Scientist: The target is the export-related chaperone CsaA: MATIDDFKKLDIRVGKIIVVEDFPEARKPAFKITIDFGEEIGLKKSSAQVIKYYKKGDLMGRLVLGVVNFPPRQIGPFISETLTLGVPDLEGDCILIKPDGENAVIGGKLF

The starting nanobody, numbered sequentially along its chain, is: EVQLVESGGGLVQAGGSLRLSCVASGIKSLSSAMAWYRQPPGNERDWVATIKNGTTFYADSVKGRFTVSRDNAKNTLYLQMNSLEPEDTATYYCWDDRHNIWGQGTLVTVSS

A model of the two together, with the target as the first chain:
Amino acid sequence: MATIDDFKKLDIRVGKIIVVEDFPEARKPAFKITIDFGEEIGLKKSSAQVIKYYKKGDLMGRLVLGVVNFPPRQIGPFISETLTLGVPDLEGDCILIKPDGENAVIGGKLF
Amino acid sequence: EVQLVESGGGLVQAGGSLRLSCVASGIKSLSSAMAWYRQPPGNERDWVATIKNGTTFYADSVKGRFTVSRDNAKNTLYLQMNSLEPEDTATYYCWDDRHNIWGQGTLVTVSS
């Protein structure tokens, strides 16, 4: 059974996508993205298998949620530094999670 | 209303140089983060360069050849493009983080 202390171990923040690149080395179609989590945390790189619903232009400036306190993960030549959160559609393809409101603060912690 | 207008594109031979400008209007100051993207003919937009709080980041394909900079007094973002190659042919767009807007683009054609 998880507790509130378990929840507090995850550092999940609001970020904004500021770089989107192709990721041809990925096993499945994906983008490499760079997310701005604000001044305290800085920029973090992630990969995202979001090509079904999102073009590069749709991702630029988009608010997302990411886990920022996991160890870096090697994905081929790419080092992923944050886990960008998503939920599945009916086929299991990723739909990104963002704050519901426009006034969310970059670097704001999920609570 | 905030608007971004790119200029400085044109036809240039391989090995040549161009300086692109992106003038922001309807704001008091440039966003802390701004970027250049390019769209080659028949392709999607690709990231070129970002400047955030004076720190610059570049796509591997342009590192050492392109320099992004800004003039806050003129509300202008620049892209200095040196050693141009035919693969640099694209419409170049600037992007403003705070307002999440794009300019209308300026065409750069690099001939061999």

Colleague: All the structures and binding outcomes here are computed, not measured.

Scientist: Binder L30, in CDR1, has no lasting target contact. Should I worry that L30E might wreck binding?

Colleague: No, predicted binding is about the same, so the starting design remains the running best. Glutamate also stays clear of the target, which may explain why.

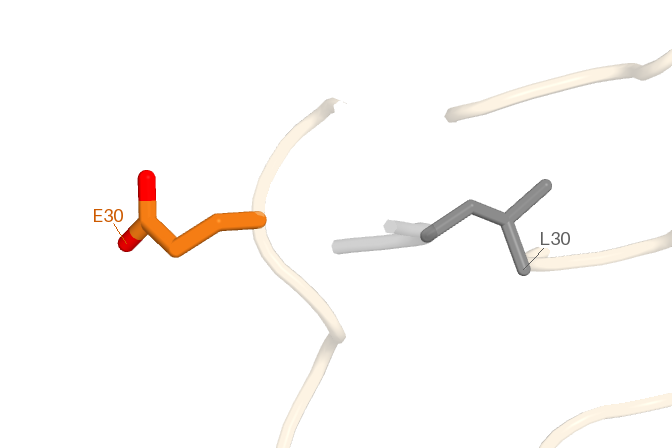
L30E, old binder overlaid on the new pose, with the old side chain gray and the new orange; target residues, blue elsewhere, are too distant to draw. In every panel, a dashed line is a polar contact in that particular model; the text follows the consensus of the predictions, so the two can differ.

Scientist: In CDR2, K52 lies against target D36 and L43, forming a salt bridge with D36. Which way, if any, would K52I move binding?

Colleague: Downward, in the prediction. The mutant has no reliable pose, but isoleucine cannot form that salt bridge, a likely cost.

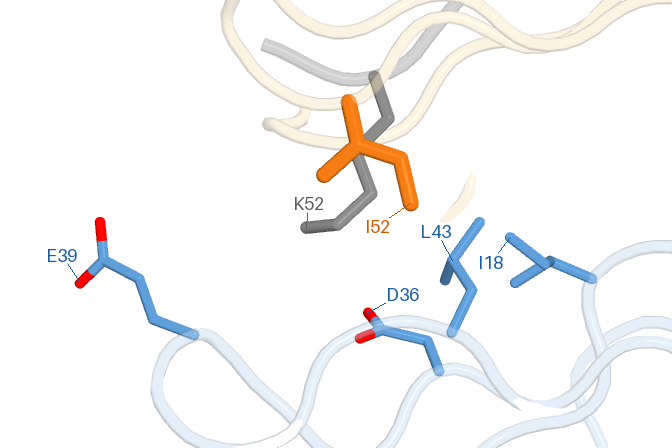
K52I with target I18, D36, E39 and L43.

Scientist: How would K52N, a polar replacement for that bridging lysine, change engagement?

Colleague: It weakens predicted engagement, so K52 stays. The pose is again uncertain. Greasy and polar replacements both fall short, suggesting that lysine's charge and reach matter.

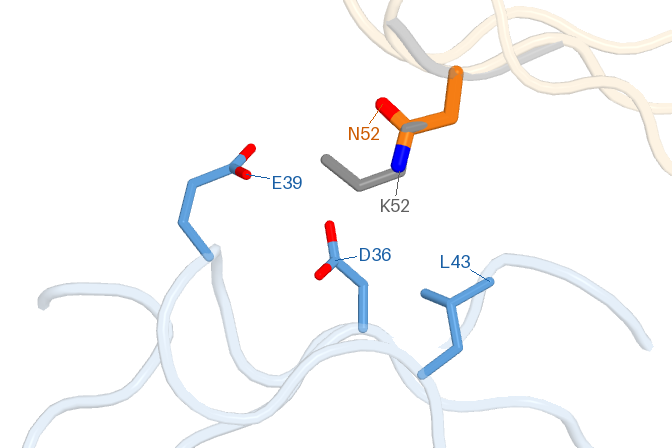
K52N overlaid on the earlier pose, with target D36, E39 and L43.

Scientist: F57 in CDR2 rests against target L43. Is F57L cause for concern?

Colleague: No, it should greatly enhance binding, and it becomes the running best. Leucine only grazes target L43, so its contacts don't explain the gain. Perhaps a smaller side chain lets its neighbours settle better.

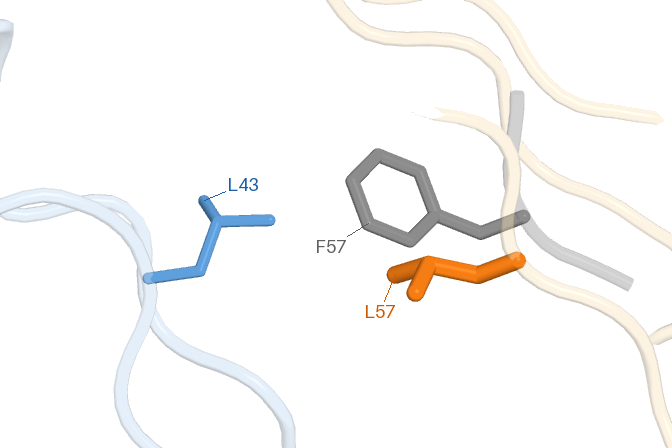
F57L beside target L43.

Scientist: R98 in CDR3 has no persistent target contact. Where would R98W take binding?

Colleague: Far downward, as modelled. Tryptophan finds no regular partner either, leaving the drop unexplained, though added bulk or lost charge could disturb the loop.

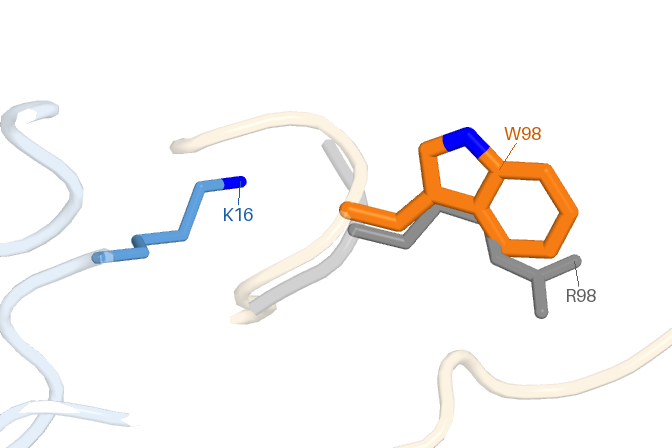
R98W with target K16.

Scientist: T50 in CDR2 sits against target V19. What would T50S do to engagement?

Colleague: It sharply weakens predicted engagement, and the mutant can't be placed with confidence. Serine keeps the hydroxyl but lacks threonine's methyl group, which probably supplies a snug nonpolar fit against the valine.

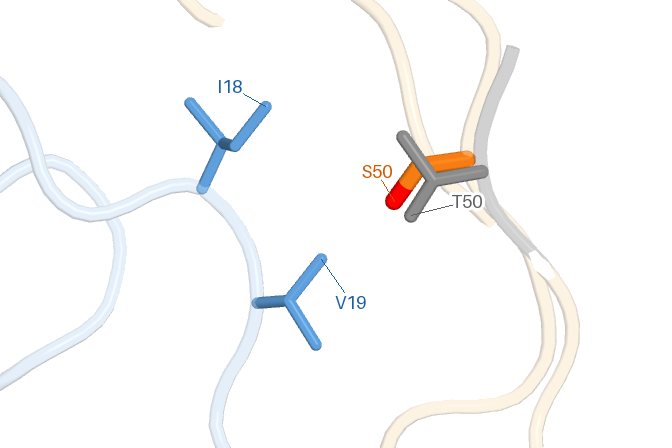
T50S with target I18 and V19.

Scientist: W95 in CDR3 nestles against target I18, M60 and G61. Should I fear for binding with W95S?

Colleague: Yes, binding is predicted to worsen greatly. No dependable pose emerges, but little serine presumably cannot cover the hydrophobic patch that tryptophan spans.

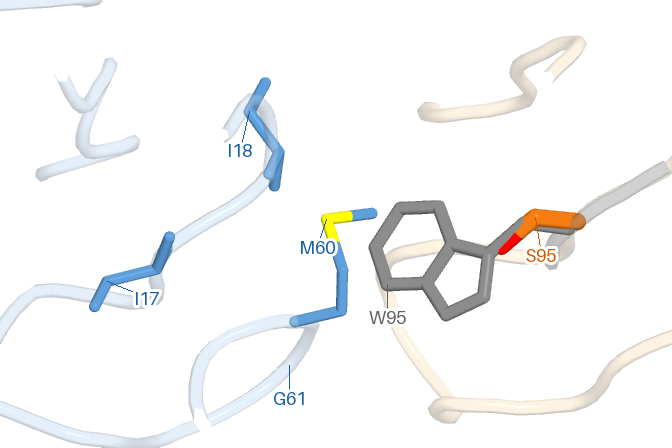
W95S overlaid on the earlier pose, with target I17, I18, M60 and G61.

Scientist: In what direction would W95E, at that same patch, move binding?

Colleague: Steeply downward in the prediction, again without a trustworthy pose. Glutamate removes the rings and would bring a charge to a nonpolar surface, where shedding water is probably costly.

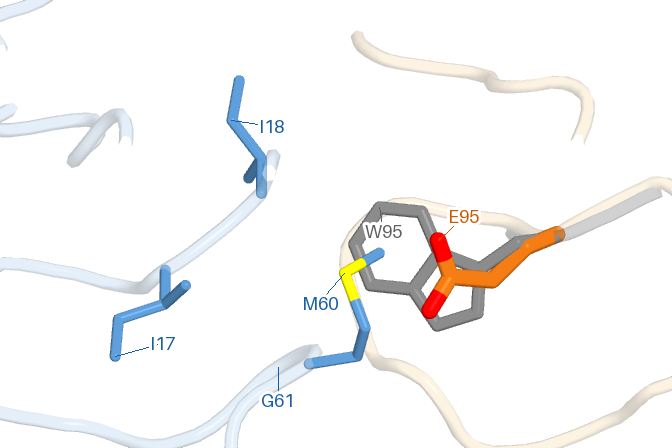
W95E overlaid on the earlier pose, with target I17, I18, M60 and G61.

Scientist: D97 in CDR3 has a backbone hydrogen bond and a salt bridge to target K16, but sits near the like-charged target D36. How would D97Q change engagement?

Colleague: Predicted engagement is much weaker. Glutamine keeps the backbone bond, touches target K16 and I18, and hydrogen-bonds to D36. However, the salt bridge goes, as do hydrogen bonds from binder R45 to target K56 and binder N100 to target M60. Those losses may outweigh the relief from repulsion.

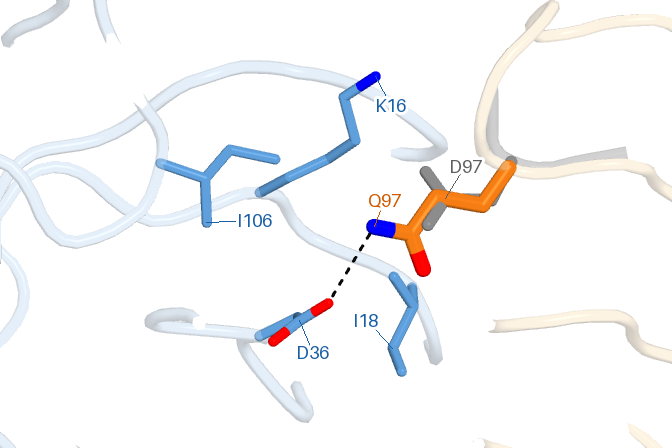
D97Q with target K16, I18, D36 and I106.

Scientist: N100 in CDR3 hydrogen-bonds to the backbone of target M60. Might N100D damage binding?

Colleague: Yes, binding is expected to worsen. Aspartate merely brushes target M60 and G61. Its side chain cannot donate a hydrogen bond to a backbone carbonyl, which is probably asparagine's job here.

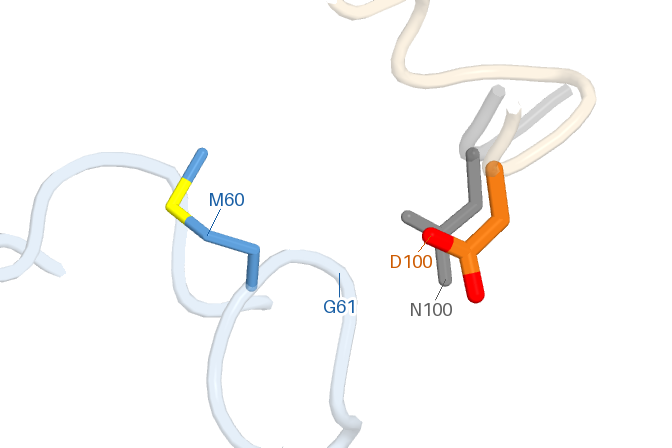
N100D with target M60 and G61.

Scientist: S31 in CDR1 makes no sustained target contact. Which way would S31G shift binding?

Colleague: Upward, as computed, making F57L/S31G the running best. Glycine has no steady partner itself, but binder A33 now meets target I18, while binder D97 loses its salt bridge to target K16. Glycine's backbone freedom may let CDR1 settle closer.

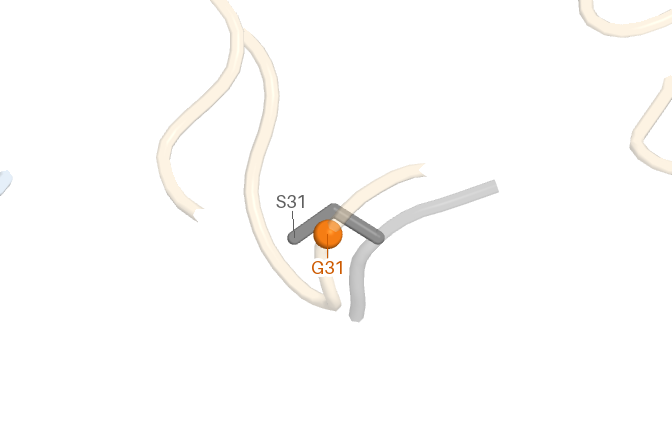
S31G, with no target residue near enough to draw.

Scientist: T56 in CDR2 also lacks a regular target partner. How would T56I affect engagement?

Colleague: It leaves predicted engagement about the same, so the swap isn't kept. Isoleucine makes no lasting contact either, so its extra hydrophobic surface probably goes unused.

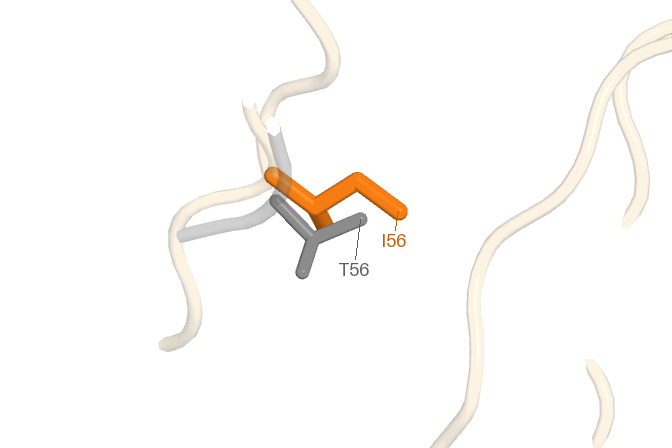
T56I, with no target residue close enough to show.

Scientist: Binder L30 still has no stable target contact. Should I worry about L30E on this running best?

Colleague: Yes, predicted binding is far worse. Glutamate remains off the target. Binder D97 gains contact with target I18, but binder K52 loses target L43, and binder N53 loses its hydrogen bond to target E39. The swap was tolerated before F57L and S31G, so its effect appears to depend on the surrounding loops.

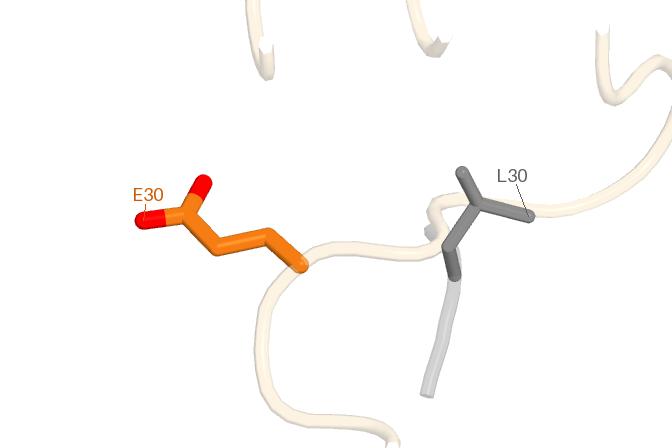
L30E, old binder overlaid on the new pose, with no target residue near enough to draw.

Scientist: Binder D97 now has just its backbone bond to target K16, and still sits near target D36. Where would D97Q move binding here?

Colleague: Far downward, by prediction. Glutamine touches target K16 and I18 and bonds to D36, but the backbone bond disappears, along with binder N100's bond to target M60. The salt bridge was already absent, so disturbance of CDR3 around N100 better fits both D97Q results.

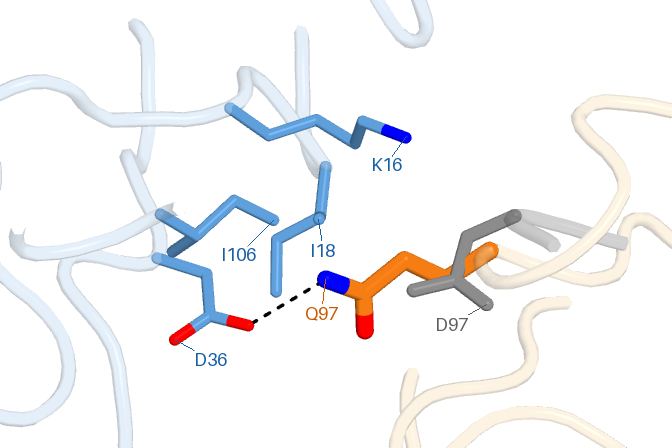
D97Q with target K16, I18, D36 and I106.

Scientist: A33 in CDR1 lies against target I18. How would A33S alter engagement?

Colleague: It greatly weakens modelled engagement. Serine still touches target I18, so the contacts alone don't say why. A hydroxyl may be poorly accommodated against that greasy side chain.

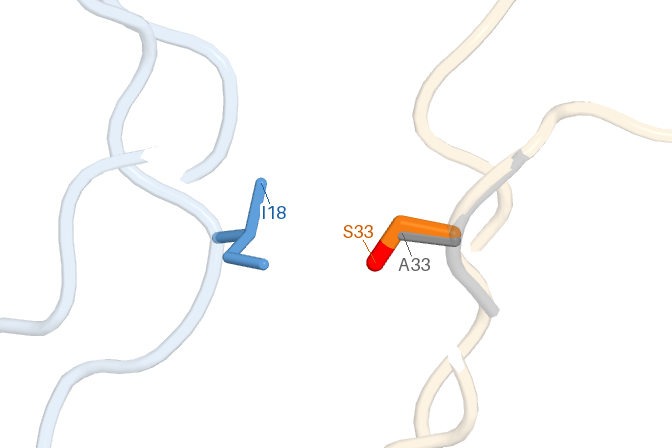
A33S beside target I18.

Scientist: Binder W95 still covers target I18, M60 and G61. Could W95I spoil binding?

Colleague: Yes, predicted binding is far worse, with no convincing pose. Alongside serine and glutamate, this suggests that being hydrophobic isn't enough and that tryptophan's broad, flat shape matters.

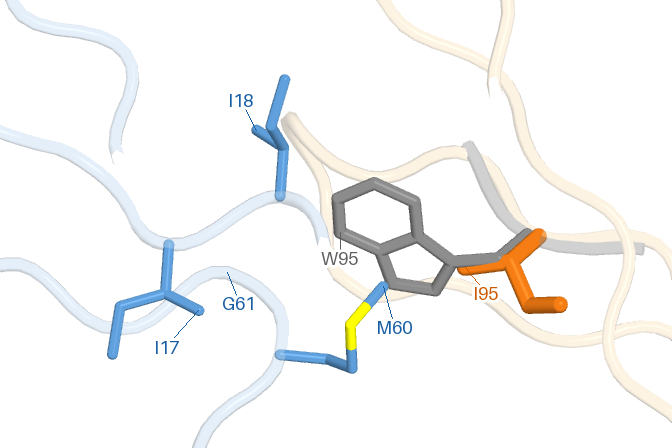
W95I overlaid on the earlier pose, with target I17, I18, M60 and G61.

Scientist: Which design comes out best overall?

Colleague: F57L/S31G, predicted to bind far better than the start, with a confidently modelled interface: EVQLVESGGGLVQAGGSLRLSCVASGIKSLGSAMAWYRQPPGNERDWVATIKNGTTLYADSVKGRFTVSRDNAKNTLYLQMNSLEPEDTATYYCWDDRHNIWGQGTLVTVSS

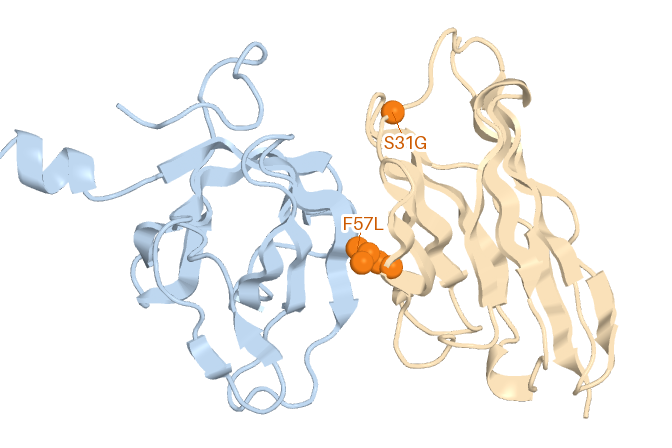
The final complex, target pale blue and binder pale orange, with the changed positions F57L and S31G as orange spheres.

Scientist: So what does this target want from a binder?

Colleague: The predictions favor close nonpolar cover of target I18, V19 and M60. On the binder, that means a large aromatic at W95, a small nonpolar A33 and a methyl-bearing T50. Around them, they favor a positive K52 for target D36, a hydrogen-bond donor at N100 for the target M60 backbone, and aspartate over glutamine at 97. Leucine at binder position 57 and glycine at 31 help, probably indirectly.

Other modelled contacts go untested by swaps. Binder N53 bonds to target E39. In the framework, Y37 and W102 touch target M60, Y37 bonds to the target V20 backbone, W47 covers target V19 and E21, and R45 and D46 engage target K56.

The predictions argue against shrinking binder W95 or T50, neutralizing K52, adding a hydroxyl at 33 or putting an acid at 100. They also caution against assuming that loop residues off the target, such as L30 and R98, are free to change.